Interviewer: The target is an inositol monophosphatase family protein from Actinomyces.

Target sequence: MSAGGGSVTPEPSDGPTSSACLEELLACGVAAVRQAAAFALNPGEELRVEAKAHRNDLVTQVDRGVEERIAGHLEATGVPIHGEEAHRVEDFETYRGRAWVLDPIDGTLNYVATHRDWAISLALVDDGAPTVAVLADPVADRLYTAIRGRGAWVQP

Starting binder: MVLIRDVVAKSGRRYRVILQPFSPDFGLLLFLEDLDSNTIRAELVGDMSEEEFEKYVEEVKRR

Predicted structure:
Amino acid sequence: MSAGGGSVTPEPSDGPTSSACLEELLACGVAAVRQAAAFALNPGEELRVEAKAHRNDLVTQVDRGVEERIAGHLEATGVPIHGEEAHRVEDFETYRGRAWVLDPIDGTLNYVATHRDWAISLALVDDGAPTVAVLADPVADRLYTAIRGRGAWVQP
Amino acid sequence: MVLIRDVVAKSGRRYRVILQPFSPDFGLLLFLEDLDSNTIRAELVGDMSEEEFEKYVEEVKRR
């Protein structure tokens, strides 16, 4: 329905699921991921590697540091983060609001062993439906983004 | 897990195919980047196995 000439009824301030709000949330996600990617490329100390379920299921302090940095940056959005390390949305399956879903280092084995072919993966879901995506390949200096209904982009 | 494949198609064009999972229950995002033109498109795929992803990659190779 076009917005031509109707009376102004205040729209519910339901949060940032509108196209304009999704662009703002995308910008926040991009900024968060870029600064965390910079940390992941140069963490400044020797990796401390732990195996989780088996030897190929690894985690390091960089995974945790990336998650902490992104969660800290996105805190101002008021949208909770569901990560892999320390951040969880309680009762996520029944949570009906919005959440950031984060894998701080997808491919930790590669991160540790070859230092290539790993990614930072962030998405915004709303009632379980994806609305914003940010994927960084920092070694390749590429950042992939998408907004539901709007398109996809790649940047240095 | 994120899956990334760089391919050179029969035409000689270079592509990057990316599958980004973001929730075990809510689907995956499939990106197709044309590395020669620096253009990209994405589509939401509901449930795509690694086998289905590799079939898609083989289709891209035939372009």

All structures here, and all judgments of whether binding rises, falls or holds, are computed rather than measured.

Say we engineer F31N/L35E into the binder. Phe31 rests against target Tyr144, Ala146 and Ala152, while Leu35 grazes target Arg142. Gain, loss, or no real change?

Designer: A large predicted loss, with no reliable bound structure. Small, polar asparagine probably cannot cover that nonpolar patch, though Glu35 may share the blame.

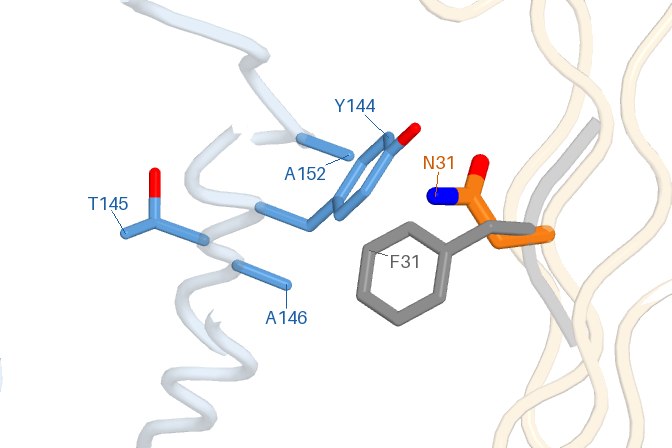
F31N overlaid on the earlier pose by target Tyr144, Ala146 and Ala152, with the old side chain gray, the new orange and target residues blue. Each close-up shows one of several predicted models, with close polar atoms joined by dashes; a bond that most other predictions lack is treated as absent in the text.

Interviewer: Verdict on R16K/L29N/E33F? Arg16 and Glu33 form salt bridges with target Asp137 and Arg142 respectively, and both hydrogen-bond to target Tyr144. Leu29 brushes target Ala133 and Ala146.

Designer: Highly detrimental in the prediction, and the binder's placement is uncertain. Phenylalanine can supply neither of Glu33's polar bonds, which is one plausible cause.

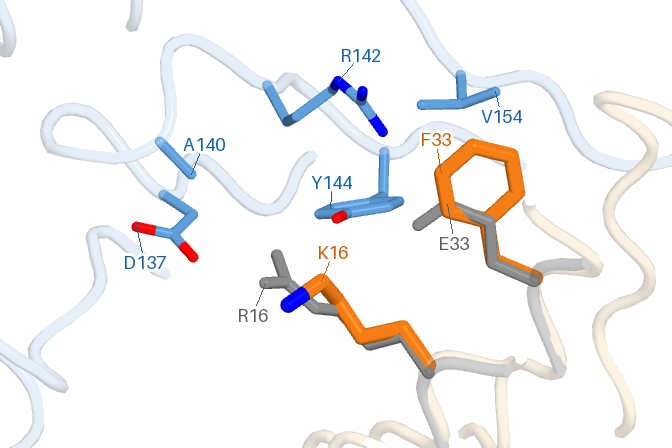
E33F and R16K near target Asp137, Arg142 and Tyr144.

Interviewer: How would P21L/F22Y change the interaction? Pro21 skims target Ser121, and Phe22 lies against target Ala123 and Pro130.

Designer: It is expected to weaken it greatly, leaving no trustworthy pose. Losing proline's rigidity or adding a hydroxyl beside nonpolar residues could matter, but no contacts settle it.

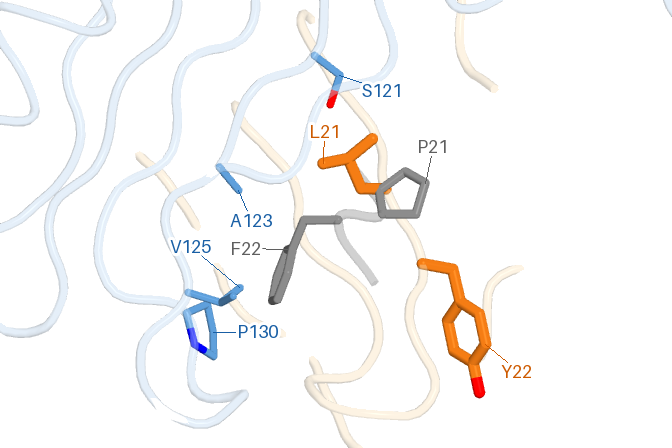
F22Y and P21L overlaid on the earlier pose near target Ser121, Ala123 and Pro130.

Interviewer: Summarise the consequence of L29N/E33I, replacing the leucine near target Ala133 and the glutamate bonded to target Arg142 and Tyr144.

Designer: Reduced predicted binding. Asn29 meets target Ala133 and Ile33 still touches target Tyr144, but the salt bridge and hydrogen bond disappear. Nonpolar contact seems a poor substitute for them.

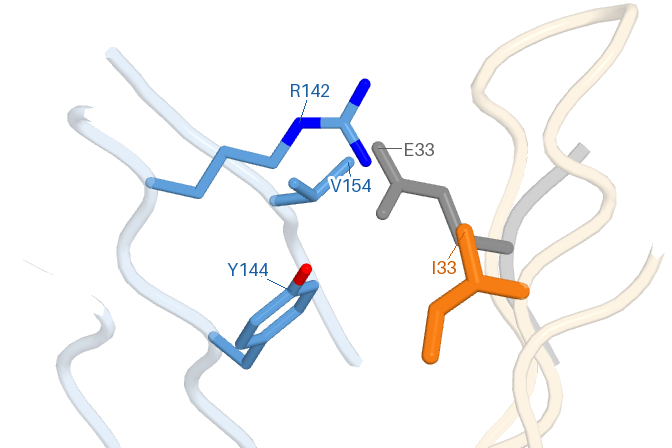
E33I beside target Arg142, Tyr144 and Val154.

Interviewer: Classify E33F/I40F as increasing, decreasing or preserving binding. Glu33 pairs with target Arg142, and Ile40 sits against target Tyr144, Ala152, Trp153 and Val154.

Designer: Predicted binding decreases sharply, with no dependable complex. The charge pair is removed, and two new rings may crowd the same stretch of target.

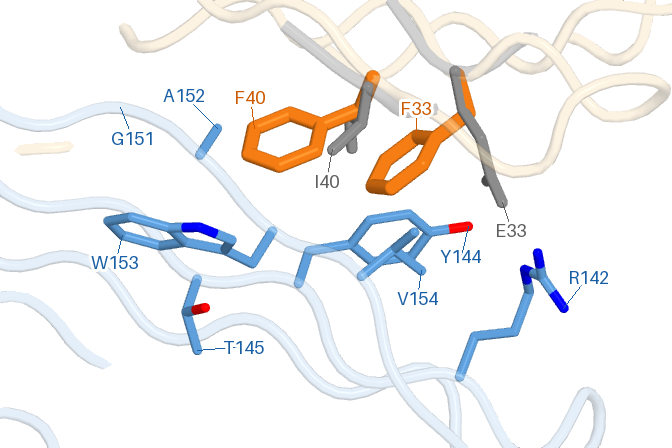
I40F and E33F overlaid on the earlier pose near target Arg142, Tyr144 and Trp153.

Interviewer: Say we introduce Q20H/E33K/A42L. Gln20 hydrogen-bonds to target Ser121 and the Val134 backbone, Glu33 pairs with target Arg142, and Ala42 grazes target Ala152. Gain, loss, or neither?

Designer: A large modelled loss, without a settled pose. Lysine would put a positive charge beside the target's arginine, and histidine may not reproduce glutamine's bonding geometry.

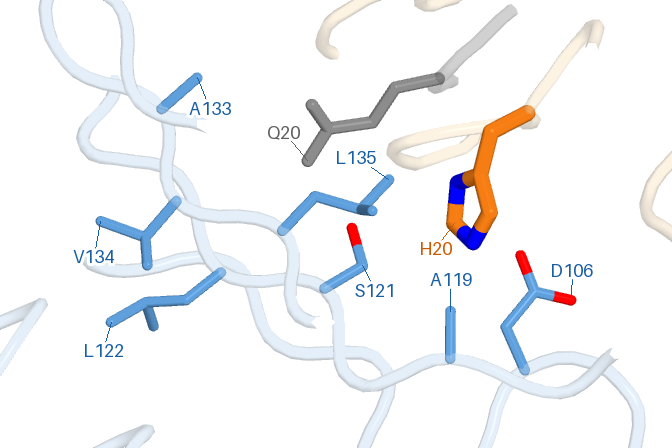
Q20H near target Ser121, Val134 and Leu135.

Interviewer: Verdict on I18W/E33Y? Both original residues lean on target Tyr144, with Glu33 also bridging to target Arg142.

Designer: Very detrimental, by prediction, and no convincing complex emerges. Two bulky rings may compete for room around that tyrosine, and neither supplies a negative charge.

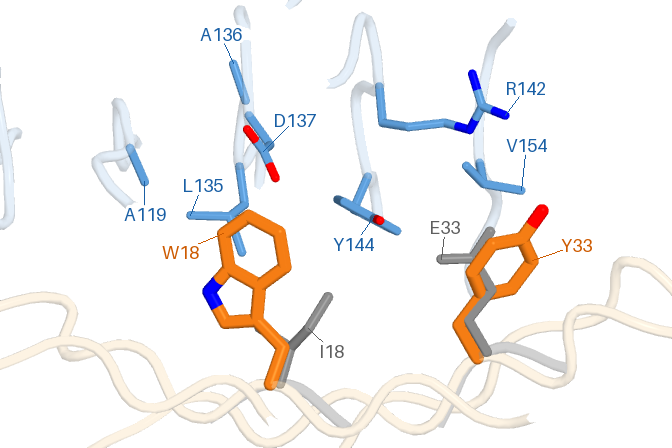
E33Y and I18W around target Arg142 and Tyr144.

Interviewer: How would D25S/L29V/E33F affect things? Asp25 sits near the like-charged target Glu93, Leu29 brushes target Ala133 and Ala146, and Glu33 bonds to target Arg142 and Tyr144.

Designer: It would weaken predicted binding severely, leaving the pose unresolved. Any relief of repulsion at position 25 apparently cannot offset the other swaps.

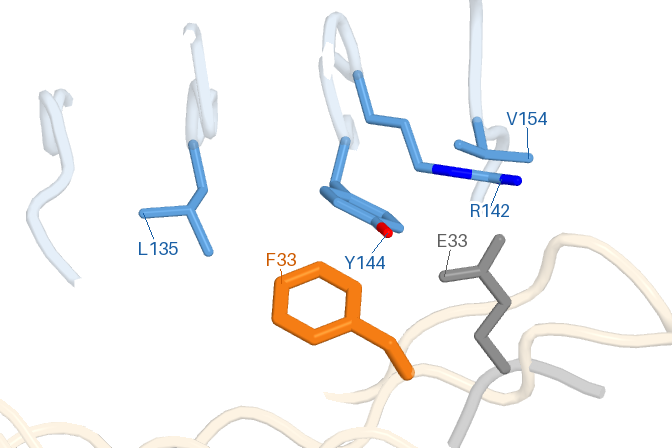
E33F near target Arg142, Tyr144 and Val154.

Interviewer: Summarise R16E/R41K. Arg16 bonds to target Asp137 and Tyr144 but lies near the positive target Arg142. Arg41 just reaches target Ala152.

Designer: Greatly reduced computed binding, with no reliable placement. The charge reversal is the likelier cause, since glutamate would face the target's aspartate.

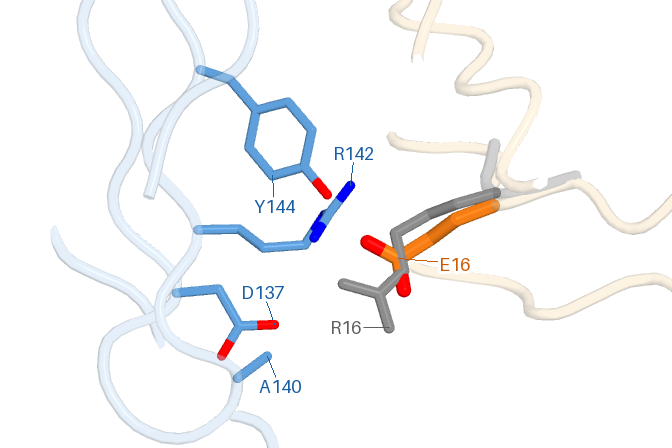
R16E overlaid on the earlier pose near target Asp137, Arg142 and Tyr144.

Interviewer: Classify I4Y/L35Y. Ile4 lightly touches target Asp137, as Leu35 does target Arg142.

Designer: Essentially unchanged in the prediction. Tyr35 settles against target Arg142, while Tyr4 only skims residues including target Leu135 and Tyr144. These peripheral positions seem to tolerate rings without profiting. The starting binder remains the working design.

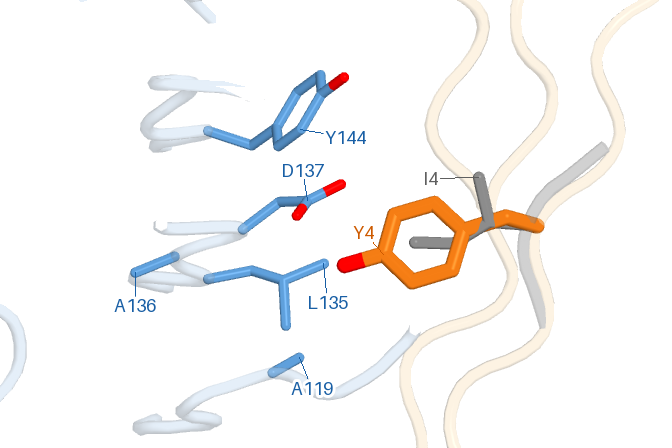
I4Y near target Leu135, Asp137 and Tyr144.

Interviewer: Say we make F26Y/L29F/I40V. Phe26 contacts target Phe92 and Gly128, Leu29 brushes target Ala133 and Ala146, and Ile40 meets target Tyr144 and Ala152 through Val154. Gain, loss, or neither?

Designer: A predicted gain, and this becomes the working design. Tyr26 adds target Val125, and Phe29 lies firmly across target Pro130, Ala133 and Ala146. Val40 gives up only target Tyr144, while binder Asn38 gains a hydrogen bond to target Arg142. Fuller nonpolar coverage plausibly helps, though no single swap can claim credit.

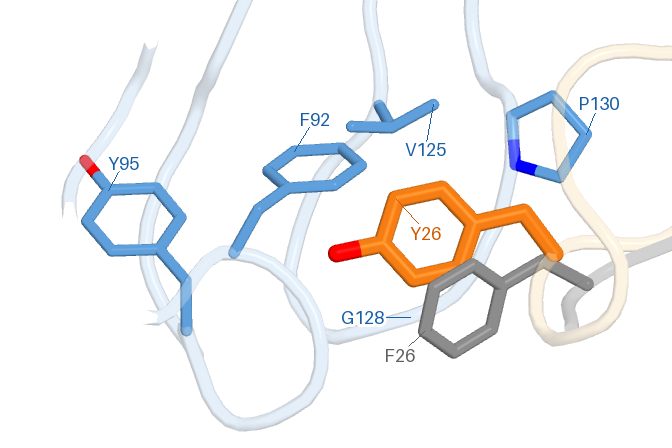
F26Y near target Phe92, Val125 and Gly128.

Interviewer: Verdict on A9S/F22Y? Ala9 has no lasting target contact, and Phe22 rests on target Ala123 and Pro130.

Designer: Predicted to be detrimental. Ser9 stays unengaged, Tyr22 adds target Val101 and Val125, and binder Glu33 loses some packing with target Arg142. The contacts don't clearly explain the decline, though the new hydroxyl finds no bonding partner on the target.

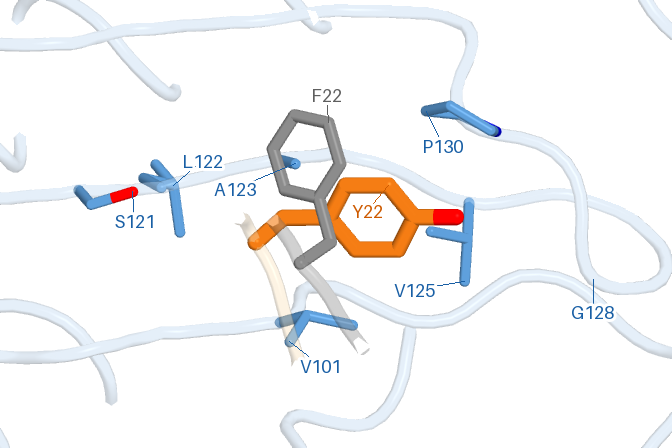
F22Y among target Val101, Ala123, Val125 and Pro130.

Interviewer: How would R16E/R41V change the interaction? Arg16 again bonds to target Asp137 and Tyr144, and Arg41 grazes target Ala152.

Designer: It would weaken it, the prediction says. Val41 keeps its light touch, and Glu16 keeps the hydrogen bond but loses the salt bridge. Binder Asn38 also lets go of target Arg142. Both Glu16 variants suggest that negative charge suits this spot poorly.

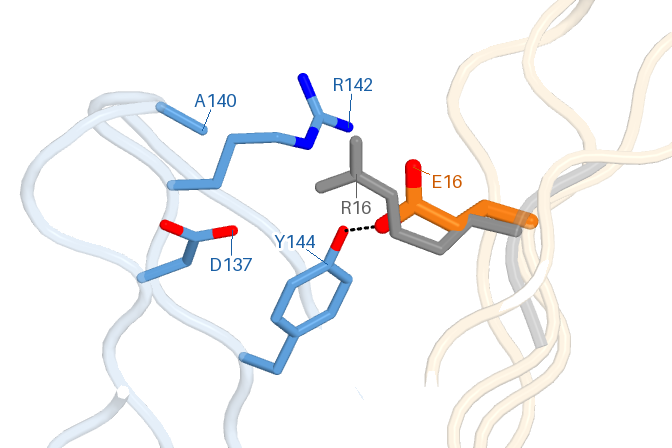
R16E near target Asp137, Arg142 and Tyr144.

Interviewer: Summarise F22Y/D25N/L44P. Phe22 contacts target Ala123 and Pro130, Asp25 skims target Gly128, and Leu44 meets target Pro130 and Arg148.

Designer: Predicted binding is about unaltered, so the working design stays. Tyr22 adds target Val101, Asn25 makes no stable contact, and Pro44 retains only target Arg148. Small gains and losses may cancel.

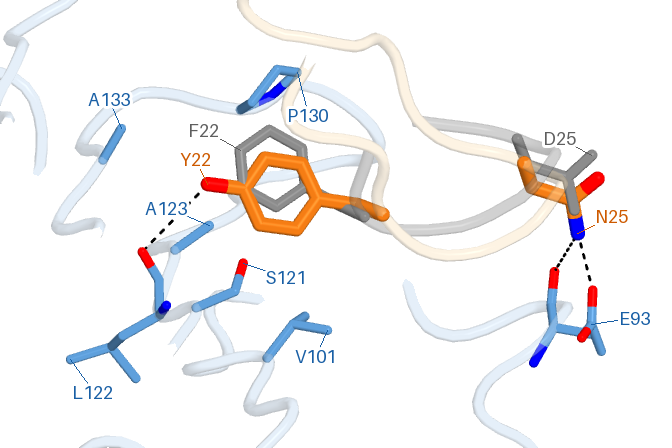
F22Y and D25N near target Glu93, Val101, Ala123 and Pro130.

Interviewer: Classify P21F/E33Y. Pro21 grazes target Ser121, while Glu33 bonds to target Arg142 and Tyr144 and touches target Val154.

Designer: Strongly decreased in the model, and the binder adopts a different pose. Phe21 lies against target Val101, Ser121 and Ala123, but Tyr33 has no lasting contact. Glutamate's polar bonds may help hold the binder in register.

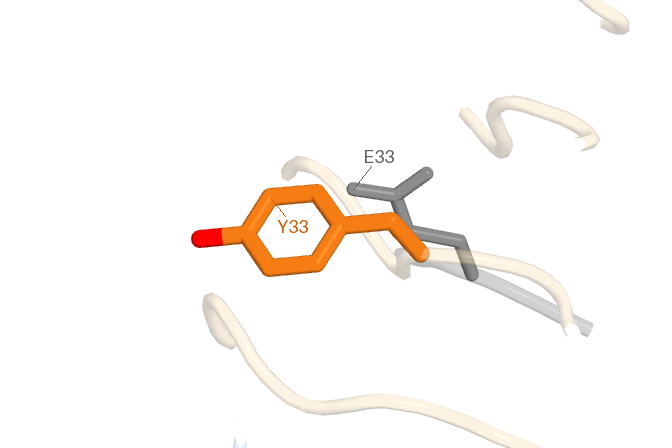
E33Y, with the old binder overlaid on the variant's pose.

Interviewer: Say we engineer in G27S/L44P. Gly27 has no steady partner, and Leu44 contacts target Pro130 and Arg148. Gain, loss, or neither?

Designer: A computed gain, so both swaps join the working design. Ser27 brushes target Pro130, and Pro44 keeps both of leucine's partners. Binder Phe22 leaves target Ala123 for His82 and Phe92, binder Met1 reaches target Asp106, and binder Arg16 loses its salt bridge. Both swaps restrict the backbone, so the benefit may come from reseating the binder.

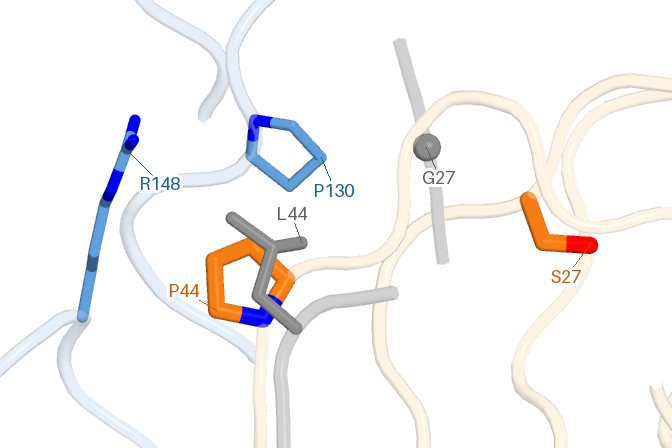
L44P and G27S near target Pro130 and Arg148.

Interviewer: Verdict on P21Q/F22Y? Pro21 skims target Ser121, and Phe22 now sits against target His82, Phe92 and Val101.

Designer: Beneficial in the prediction, and both swaps carry forward. Gln21 has no stable contact, but Tyr22 keeps those neighbours and hydrogen-bonds to target His82. Binder Met1 gains backbone hydrogen bonds with target Asp103 and Asp106. Unlike in earlier variants, the hydroxyl has a partner, which may explain the difference, although Gln21 could contribute.

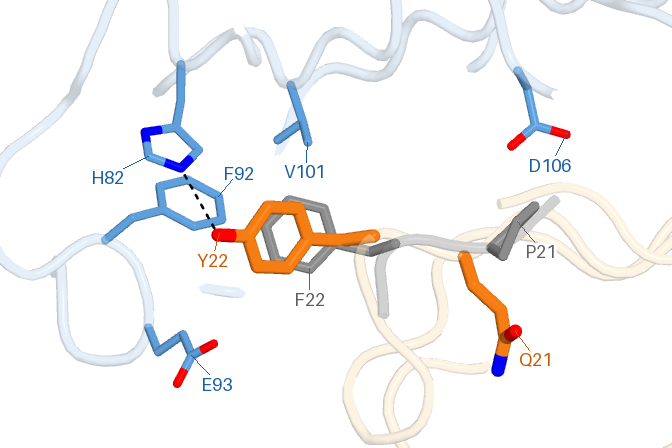
F22Y and P21Q near target His82, Phe92 and Val101.

Interviewer: How would I18V/F31I/V40P change the interaction? Ile18 leans on target Tyr144, Phe31 covers target Ala133 and Tyr144 through Ala146, and Val40 meets target Ala152 through Val154.

Designer: It is predicted to weaken it. Pro40 keeps valine's partners, but Val18 merely grazes target Leu135 and Ile31 retains only target Tyr144. The smaller side chains probably leave that surface underfilled.

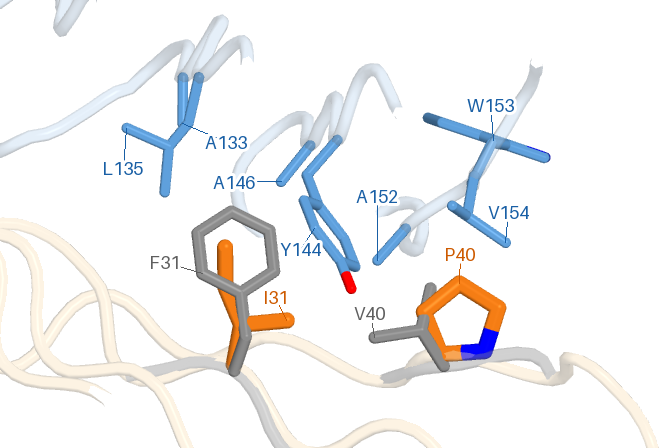
F31I and V40P near target Ala133, Tyr144, Ala146 and Trp153.

Interviewer: Which design is best overall?

Designer: The one carrying P21Q/F22Y/F26Y/G27S/L29F/I40V/L44P. Its predicted binding is far better than the starting binder's, with a confidently modelled interface.

Final sequence: MVLIRDVVAKSGRRYRVILQQYSPDYSLFLFLEDLDSNTVRAEPVGDMSEEEFEKYVEEVKRR

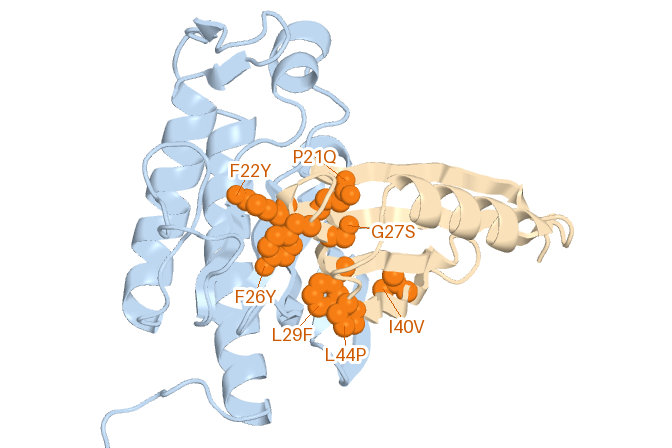
The whole final complex, with the target pale blue, the binder pale orange and side chains that differ from the start as orange spheres.

Interviewer: What does this target want from a binder?

Designer: The predictions favor binder strands that cover its largely nonpolar strands. Phe29 and Phe31 supply broad rings over the surface around target Ala133, Tyr144 and Ala146, supported by Ile18 and Leu28. Compact Val40 suits target Ala152 through Val154, and Pro44 meets target Pro130 and Arg148. Tyr22 and Tyr26 engage target Phe92, with a hydroxyl at 22 favored only where it reaches target His82.

Polar contacts appear to set the register. The predictions favor glutamate at 33 for target Arg142 and Tyr144, with Asn38 and Arg16 hydrogen-bonding to those two respectively. Gln20 bonds to target Ser121, and the backbone of the binder's first two residues holds target Asp103 and Asp106.

They disfavor replacing Glu33, making position 16 negative, shrinking Phe31, or adding large rings at 18 and 40. Each of those swaps came with others, so these remain inferences.